The target was the tellurite resistance protein TerB, from Alphaproteobacteria.

Target sequence: MSTISHQTALVYTMVIVSAADRNMTDSEILTIGEIVRTLPVFRDYDRDLLPTAAADCAAMLGQDEGLEAVLGLIQEALPERLRETAYALACDVAAADESLGQEELRLLEIIRHRLDINRLHAAAIEKGAAARYAHA

Starting minibinder: GKSLAESAKEFREAFKAFKEDKSEETKKKLKEAIKDLAEDQGVEDKEIRKAVKKVKNEKEVKKAFYALFRPLKKQKLSLAEKVHLIAVRLALL

Predicted complex (target, then binder):
């Protein structure tokens, strides 16, 4: 079984959440780019790898049980202390546009469960994302 | 014909080559990749020709892409297909 880096796992997390949205918007793509450019966990990440990482994720998603395979790679690659980071990035991408569809909510629930995120911590993370992307 | 995975990959490769060398050859290959990707998404030939006519630099490539790939009424794309399009969008950042 191949493994991926924790940085690649975070990218996979963000791109599958973006893809779950019924409308693939520029705001979600810009948010992914901004996260990779600014967050400390990506400090030494080569941003030119983003398109390749997304394409690799797509190739796996196209296989039988592809979503399960991708989620398994994410779960395996993330050290425990980055599990909440992954959930926070998923929530940020989901909150980046105006719509939060049922497909995105279901995927967030799957991610929370697979990464064993404490429910109180998940609620706090979700509230934080909602606060940052609130409209006046 | 080409799958979305193939046309998305060809676009990313053609765009990279065009960024490195803005020759008539790389421009022609980039226009072809844009046409293939737009046809896969059901864009009319008239709109494709109009958009690719303006392909001269990276800024115009981004404009052509967004002109052709505004929300279209796609019946259904798989999660995998959507992520292939995300890969294209990330390459344009």
């Amino acid at each position: 079984m191949s493994t991926i880096s924790h940085q690649t796992a975070l990218v996979y997390t963000m791109v599958i959440v973006s893809a779950a949205d019924r409308n693939m918007t520029d705001s979600e793509i810009l948010t992914i780019g901004e996260i990779v450019r600014t967050l400390p966990v990506f400090r030494d990440y080569d941003r030119d790898l983003l398109p390749t990482a997304a394409a690799d994720c797509a190739a796996m998603l196209g296989q039988d049980e592809g979503l399960e395979a991708v989620l398994g790679l994410i779960q395996e690659a993330l050290p425990e202390r980055l599990r909440e980071t992954a959930y926070a990035l998923a929530c940020d991408v989901a909150a980046a546009d105006e719509s939060l569809g049922q497909e995105e909510l279901r995927l967030l629930e799957i991610i929370r469960h697979r990464l064993d995120i404490n429910r109180l911590h998940a609620a706090a993370i979700e509230k934080g994302a909602a606060a940052r992307y609130a409209h006046a | 014909g080409k799958s979305l995975a193939e046309s998305a990959k060809e676009f990313r490769e053609a765009f990279k080559a065009f960024k490195e060398d803005k020759s008539e050859e790389t421009k022609k290959k980039l226009k072809e990749a844009i046409k293939d990707l737009a046809e896969d998404q059901g864009v009319e030939d008239k709109e494709i020709r109009k958009a690719v006519k303006k392909v001269k630099n990276e800024k115009e490539v981004k404009k052509a892409f967004y002109a052709l790939f505004r929300p279209l009424k796609k019946q259904k794309l798989s999660l995998a297909e959507k992520v292939h399009l995300i890969a294209v969008r990330l390459a344009l950042l």

Every structure and outcome you will meet here came from computational prediction, and none from experiment.

## Step 1

We begin with Lys82→Arg, Val83→Ala and His84→Tyr in the binder's fifth helix, which together left the ranking about where it was. Arg82 added a hydrogen bond to the backbone of target Ala19, and Tyr84 reached target Ala55 and Ala59. Ala83, however, let go of target Val15, Ala54 and Leu61. Gains and losses may have cancelled, and the starting design remained the parent.

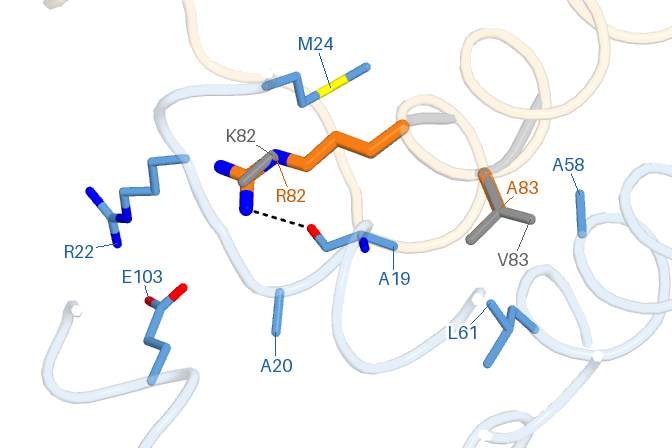
Val83→Ala and Lys82→Arg near target Ala19, Met24, Ala58 and Leu61, with old side chains gray, new ones orange and target residues blue. Each close-up shows one of several predicted models, with close polar atoms joined by dashes; only those that persist from model to model count as bonds in the text.

## Step 2

Lys82→Arg, Ile86→Val and Ala91→Arg were predicted to boost binding. Arg82 again hydrogen-bonded to the target's Ala19 backbone, while the smaller Val86 kept hold of target Val15 and Ala19. Arg91 formed a salt bridge with target Asp48, as did binder Lys16. Pairing positive charges with that acid plausibly helped, though no mutation can take the credit alone. This design became the parent.

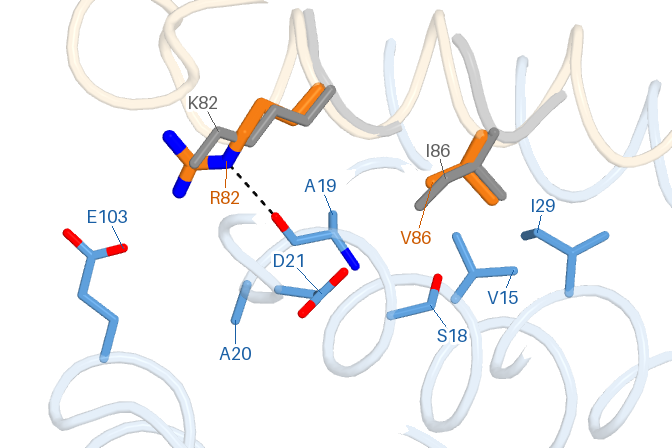
Ile86→Val and Lys82→Arg beside target Val15, Ser18, Ala19 and Ile29.

## Step 3

With Lys62→Gln, Phe69→Met, Val83→Ile and Leu90→Val, the design ranked far lower. Neutral Gln62 lost the salt bridge to target Asp26, Met69 only grazed target Met24, and the shorter Val90 no longer reached target Ile29. Ile83 did add contact with target Ile16 and Ala19, but that evidently could not make up for the losses. We kept the parent.

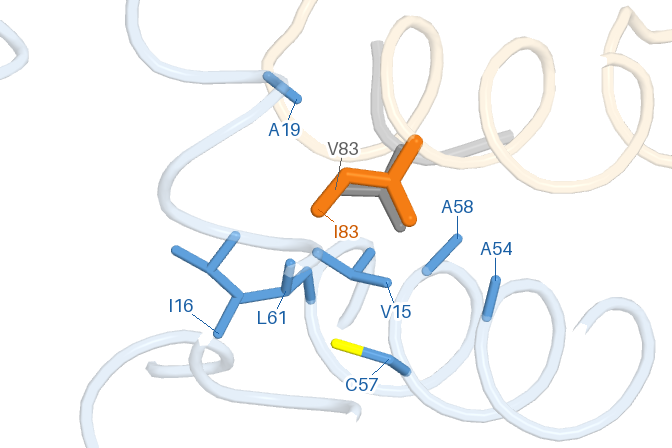
Val83→Ile among target Val15, Ile16, Ala19, Ala58 and Leu61.

## Step 4

Lys74→Leu, Leu85→Phe and Leu90→Asn were expected to reduce affinity sharply. The variant could not be placed reliably on the target, so we can reason only from the parent, which stayed. There, Lys74 hydrogen-bonded to the backbone of target Asp21 and Asn23, something a leucine side chain cannot do. Leu85 rested on target Met24, and Leu90 lay against target Ile29, Leu50 and Pro51, greasy company that would probably suit asparagine poorly.

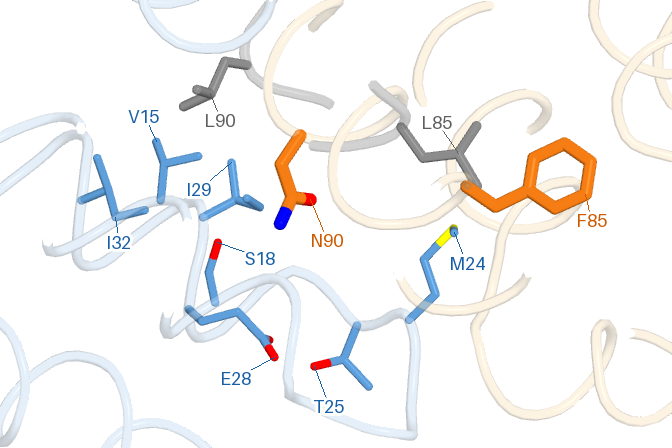
Leu90→Asn and Leu85→Phe, overlaid on the parent's pose, near target Met24, Ile29 and Ile32.

## Step 5

Next came Arg12→Ile, Tyr66→His and Ala87→Ile, and the ranking fell a long way. Tyr66 had covered target Met24, Thr25 and Asp26 and hydrogen-bonded to that aspartate, whereas His66 merely brushed Asp26. Ile87 put a branched side chain against target Ala54 and Ala55, where the helices may sit too close for it. Position 12 lost only faint contacts. The parent stood.

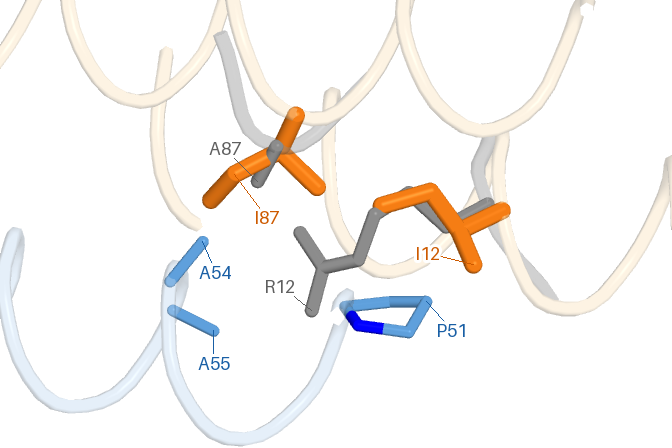
Ala87→Ile and Arg12→Ile facing target Pro51, Ala54 and Ala55.

## Step 6

The variant carrying Lys62→Leu, Val83→Ala and Ala87→Gln was predicted to bind much more weakly and was dropped. Leu62 offered target Asp26 no charge, and Ala83 retained only target Ala58. Gln87 met the same target alanines as Ala87 had, now with a larger, polar group. Binder salt bridges to target Glu28 and Asp48 also vanished, which may mean the fit had shifted.

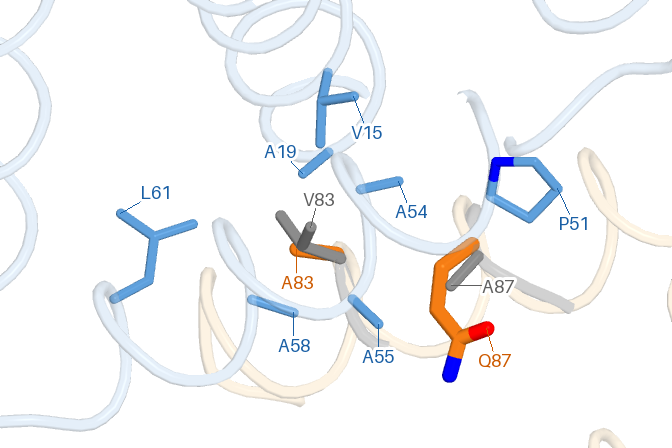
Val83→Ala and Ala87→Gln opposite target Ala54, Ala55, Ala58 and Leu61.

## Step 7

Val83→Ile, Arg89→Met and Leu93→Gln made no real difference to predicted binding, so the parent was unchanged. Ile83 spread onto target Ile16, Ala19 and Ala54. Met89 gave up the salt bridge to target Glu28 and the hydrogen bond to the Thr25 backbone, but stayed against Met24 and Ile29. Gln93 kept leucine's partners, target Ile29 and Leu30. Notice that Ile83 was tolerated here, which suggests that the other mutations lay behind the fall in step 3.

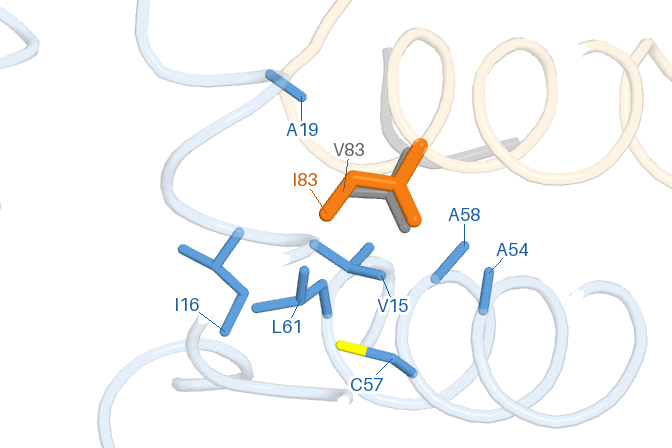
Val83→Ile with target Val15, Ile16, Ala19, Ala54 and Leu61.

## Step 8

Together, Phe69→Lys, Arg70→Lys and His84→Asp were predicted to diminish binding. Lys69 left target Met24 and came only lightly against Asp26, while Lys70 lost the hydrogen bond to the Met24 backbone. Asp84 still touched target Ala58, which offers nothing to balance a negative charge. A looser grip on Met24 was one possible cause, and we stayed with the parent.

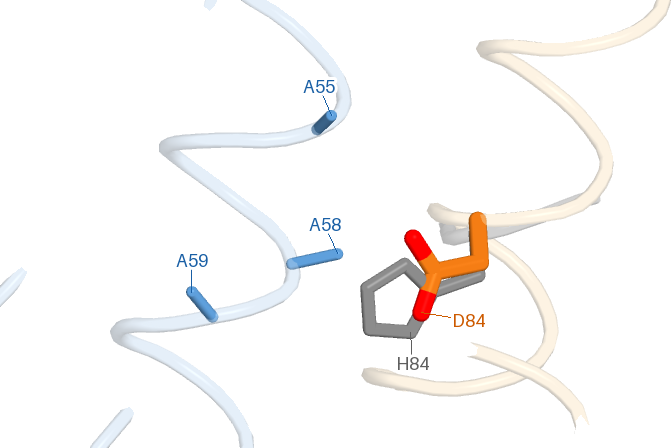
His84→Asp beside target Ala55, Ala58 and Ala59.

## Step 9

Lys62→Tyr, Tyr66→Ser, His84→Trp and Arg89→Phe ranked far below the parent and were discarded. Tyr62 traded the salt bridge with target Asp26 for a hydrogen bond, and little Ser66 had no lasting contact with the target. Trp84, for all its size, hardly met target Ala58. Phe89 kept the nonpolar contacts but lost the polar ones to target Thr25 and Glu28. As in step 5, the binder had probably loosened its hold around target Asp26.

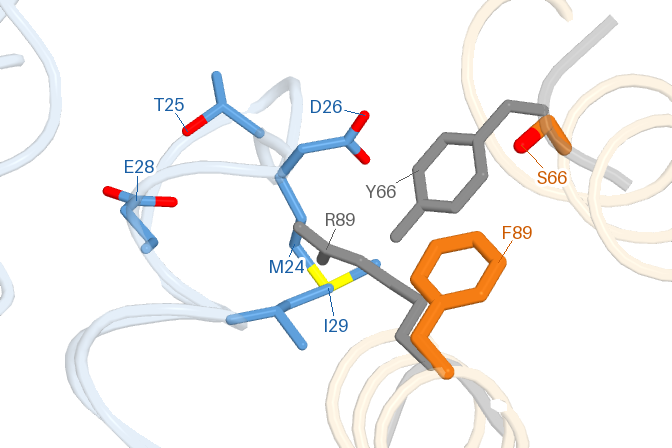
Arg89→Phe and Tyr66→Ser near target Met24, Thr25, Asp26, Glu28 and Ile29.

## Step 10

For Leu72→Trp, Val83→Tyr and Ala87→Tyr, the prediction was much weaker binding, with no trustworthy arrangement of the complex. In the parent, which we kept, Leu72 only skimmed target Met24, but Val83 and Ala87 faced the target helix bearing Ala54, Ala55 and Ala58. Aromatic rings in place of those small side chains would likely hold the helices apart.

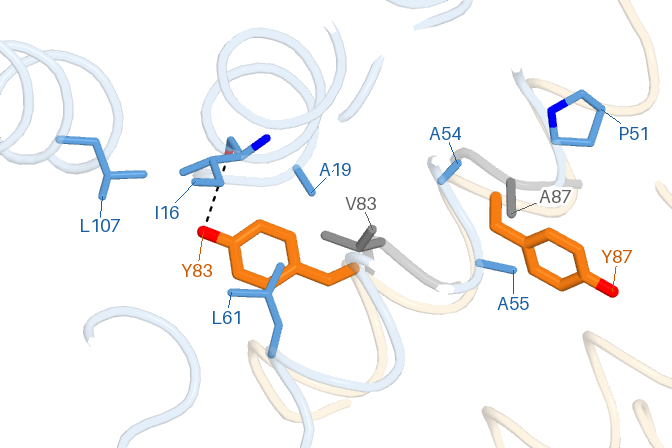
Val83→Tyr and Ala87→Tyr with target Ala19, Ala54, Ala55 and Leu61.

## Step 11

Leu79→Asn, His84→Phe and Leu90→Val also ranked far lower, leaving the parent in place. No dependable binding mode emerged. Leu79 had touched target Ala19 and Leu61, His84 target Ala58, and Leu90 target Ile29, Leu50 and Pro51. Making one leucine polar and shortening the other may have weakened the nonpolar contact at both ends of the binder's fifth helix.

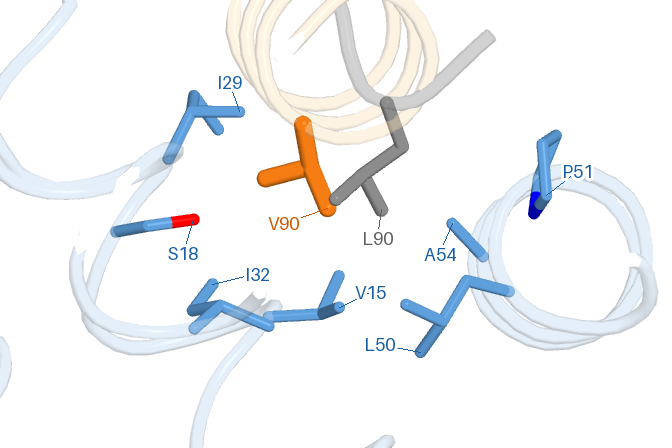
Leu90→Val, overlaid on the parent's pose, near target Ile29, Ile32, Leu50 and Pro51.

## Step 12

A large drop in affinity was expected from Lys74→Asp, Arg82→Ile and Arg89→Gln, and the variant's position on the target was uncertain. In the parent, these side chains had donated hydrogen bonds to the target backbone: Lys74 at Asp21 and Asn23, Arg82 at Ala19, and Arg89 at Thr25. Glutamine can still be a donor, but aspartate and isoleucine cannot, and Asp74 might also repel target Asp21. The parent was retained.

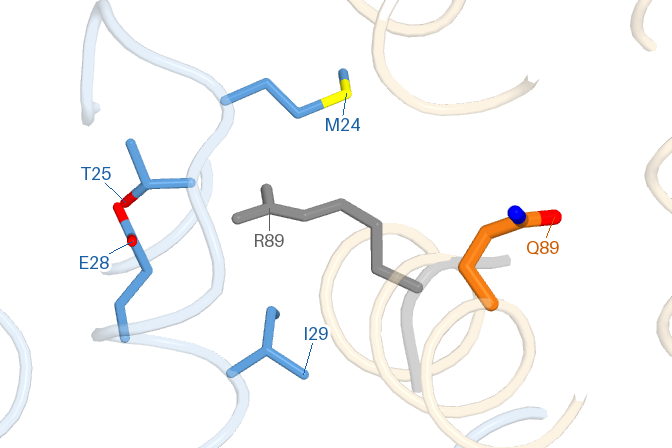
Arg89→Gln, overlaid on the parent's pose, near target Met24, Thr25, Glu28 and Ile29.

## Step 13

With Val61→Ala, Phe69→Met, Val83→Ala and Arg89→Gln, the design was predicted to bind more tightly, and it became the parent. Position 61 stayed off the interface, Met69 lay against target Met24, and Ala83 touched only target Ala58. Gln89 lost the salt bridge to target Glu28 but preserved the hydrogen bond to the Thr25 backbone.

Now look beyond the mutated sites. Binder Lys73 gained hydrogen bonds to the backbone of target Ser18 and Asp21, and binder Arg70 settled against target Met24. Perhaps smaller side chains let the binder sit more snugly on that loop. The salt bridges to target Asp48 disappeared, so they were apparently dispensable.

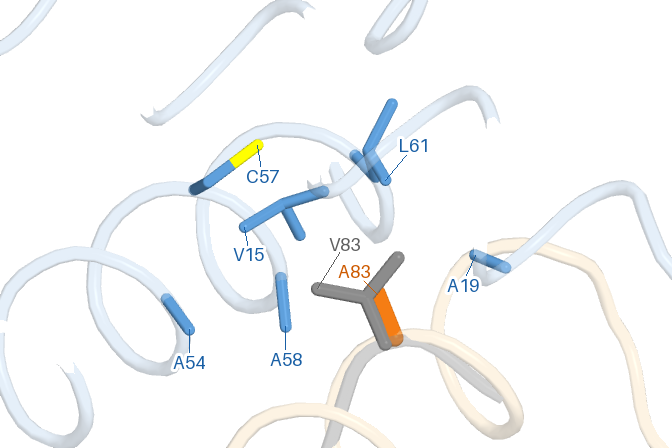
Val83→Ala near target Val15, Ala54, Ala58 and Leu61.

## Step 14

Lys62→Arg, Arg70→Lys, Arg82→Lys and Leu90→Ile ranked lower than the new parent and were set aside. Conservative as they look, Arg62 lost the salt bridge to target Asp26, and Lys70 and Lys82 lost hydrogen bonds to the backbone of target Met24 and Ala19, respectively. Ile90 exchanged target Ile32 for Ile29, and binder Lys73 lost its newly gained hydrogen bonds. Side-chain shape seemed to matter even with the charges preserved.

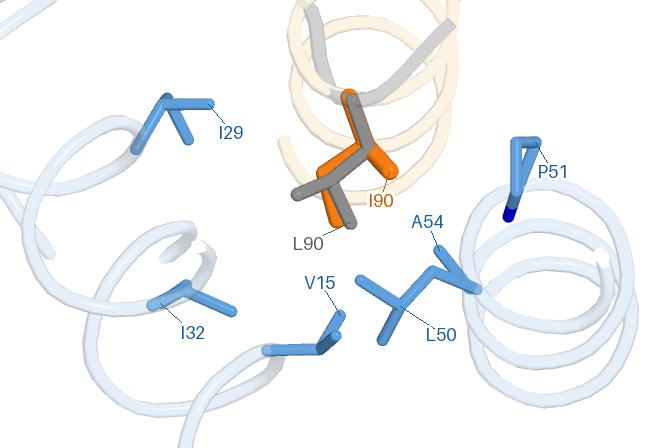
Leu90→Ile among target Ile29, Ile32, Leu50 and Pro51.

## Step 15

Predicted binding held roughly steady with Glu13→Asp, Arg70→Lys and Leu93→Asn, and the parent stayed. Position 13 had no consistent contact with the target either way, and Asn93 still touched target Ile29 and Leu30. Lys70 gave up the backbone hydrogen bond to target Met24 while remaining against that residue. That bond alone therefore probably did not explain steps 8 and 14.

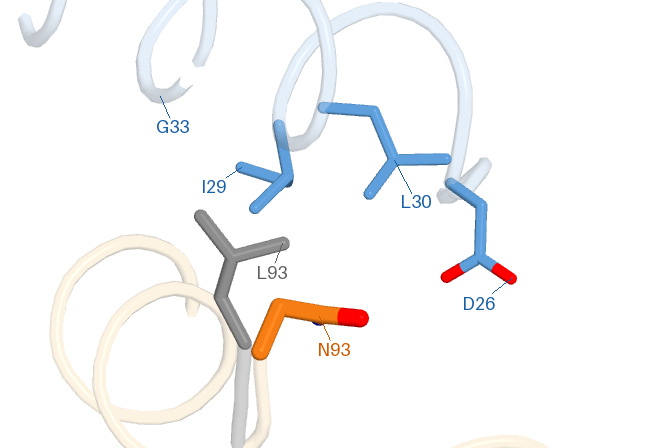
Leu93→Asn beside target Asp26, Ile29, Leu30 and Gly33.

## Step 16

Met69→Phe, Ala83→Val, Gln89→Arg and Arg91→Ala, all returns to starting residues, were expected to reduce affinity. Val83 regained target Val15 and Leu61, and positions 89 and 91 kept their contacts. But Phe69 scarcely reached target Met24, binder Arg70 lost Met24 altogether, and binder Tyr66 came away from target Thr25. This fitted the idea that the smaller residues helped seat the binder on the loop. We kept the parent.

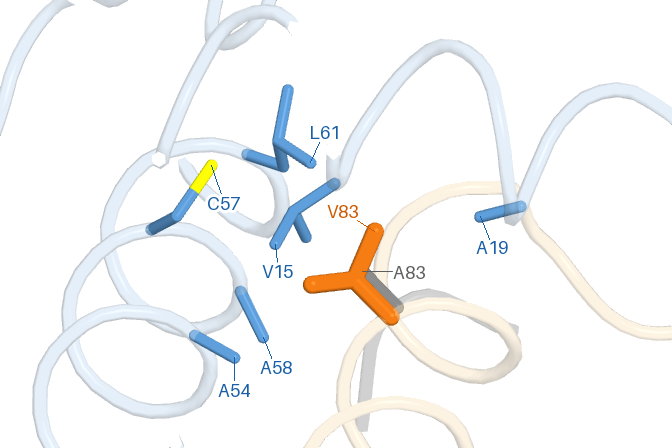
Ala83→Val facing target Val15, Ala19, Ala58 and Leu61.

## Step 17

Lys35→Leu, Pro71→Gln and His84→Tyr ranked about level with the parent and were not adopted. Positions 35 and 71 lay off the interface. As in step 1, Tyr84 extended to target Ala55 and Ala59, hydrogen-bonding to the latter's backbone. Elsewhere, binder Lys62 lost its salt bridge to target Asp26, and binder Phe65 and Tyr66 slipped off target Met24, perhaps offsetting any gain.

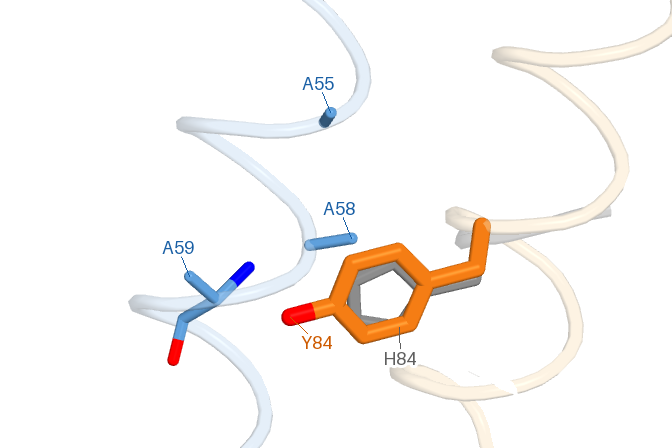
His84→Tyr alongside target Ala55, Ala58 and Ala59.

## What the target wanted

The best design was the one from step 13. It carried Val61→Ala, Phe69→Met, Lys82→Arg, Val83→Ala, Ile86→Val, Arg89→Gln and Ala91→Arg, and it ranked far higher than the start, with a confidently predicted interface.

Its sequence: GKSLAESAKEFREAFKAFKEDKSEETKKKLKEAIKDLAEDQGVEDKEIRKAVKKVKNEKEAKKAFYALMRPLKKQKLSLAERAHLVAVQLRLL

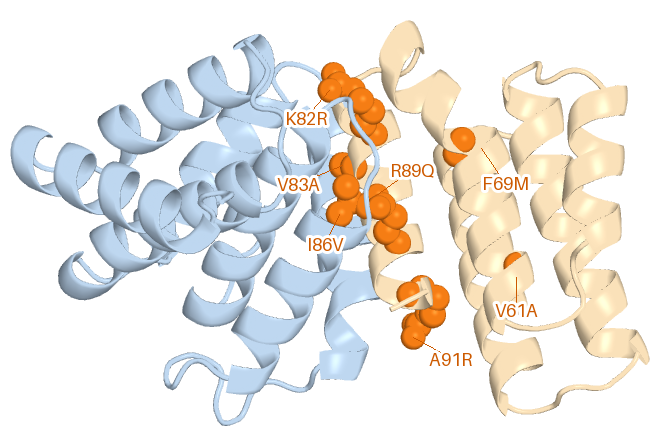
The whole final complex, with the target pale blue, the binder pale orange and side chains that differ from the start as orange spheres.

So what should you take home? Mutations always came in groups, so each lesson is an inference.

First, the predictions favored a close hold on the target's stretch from Ser18 to Asp26. Binder Lys73, Lys74, Arg82 and Gln89 supplied hydrogen bonds, mostly to its backbone. Phe65, Tyr66, Met69, Arg70 and Leu85 surrounded target Met24, while Tyr66 and Lys62 engaged target Asp26. Every variant that replaced Lys62, Tyr66 or Lys74 ranked lower, although the Lys62 salt bridge itself could lapse without a net cost.

Second, they favored nonpolar side chains of the right size along the binder's fifth helix: leucine at 79 for target Ala19 and Leu61, valine at 86 for Val15 and Ala19, and leucine at 90 for Ile32, Leu50 and Pro51. Facing the target's alanine-rich helix, the best design had alanine at both 83 and 87, though 83 also tolerated valine and isoleucine. Position 93 accepted polar residues, and 84 accepted tyrosine without a net gain.

Finally, the predictions argued against anything larger than alanine at 87, an aromatic ring at 83, a polar residue at 79, a shorter or beta-branched one at 90, and removing the hydrogen-bond donors at 74 and 82.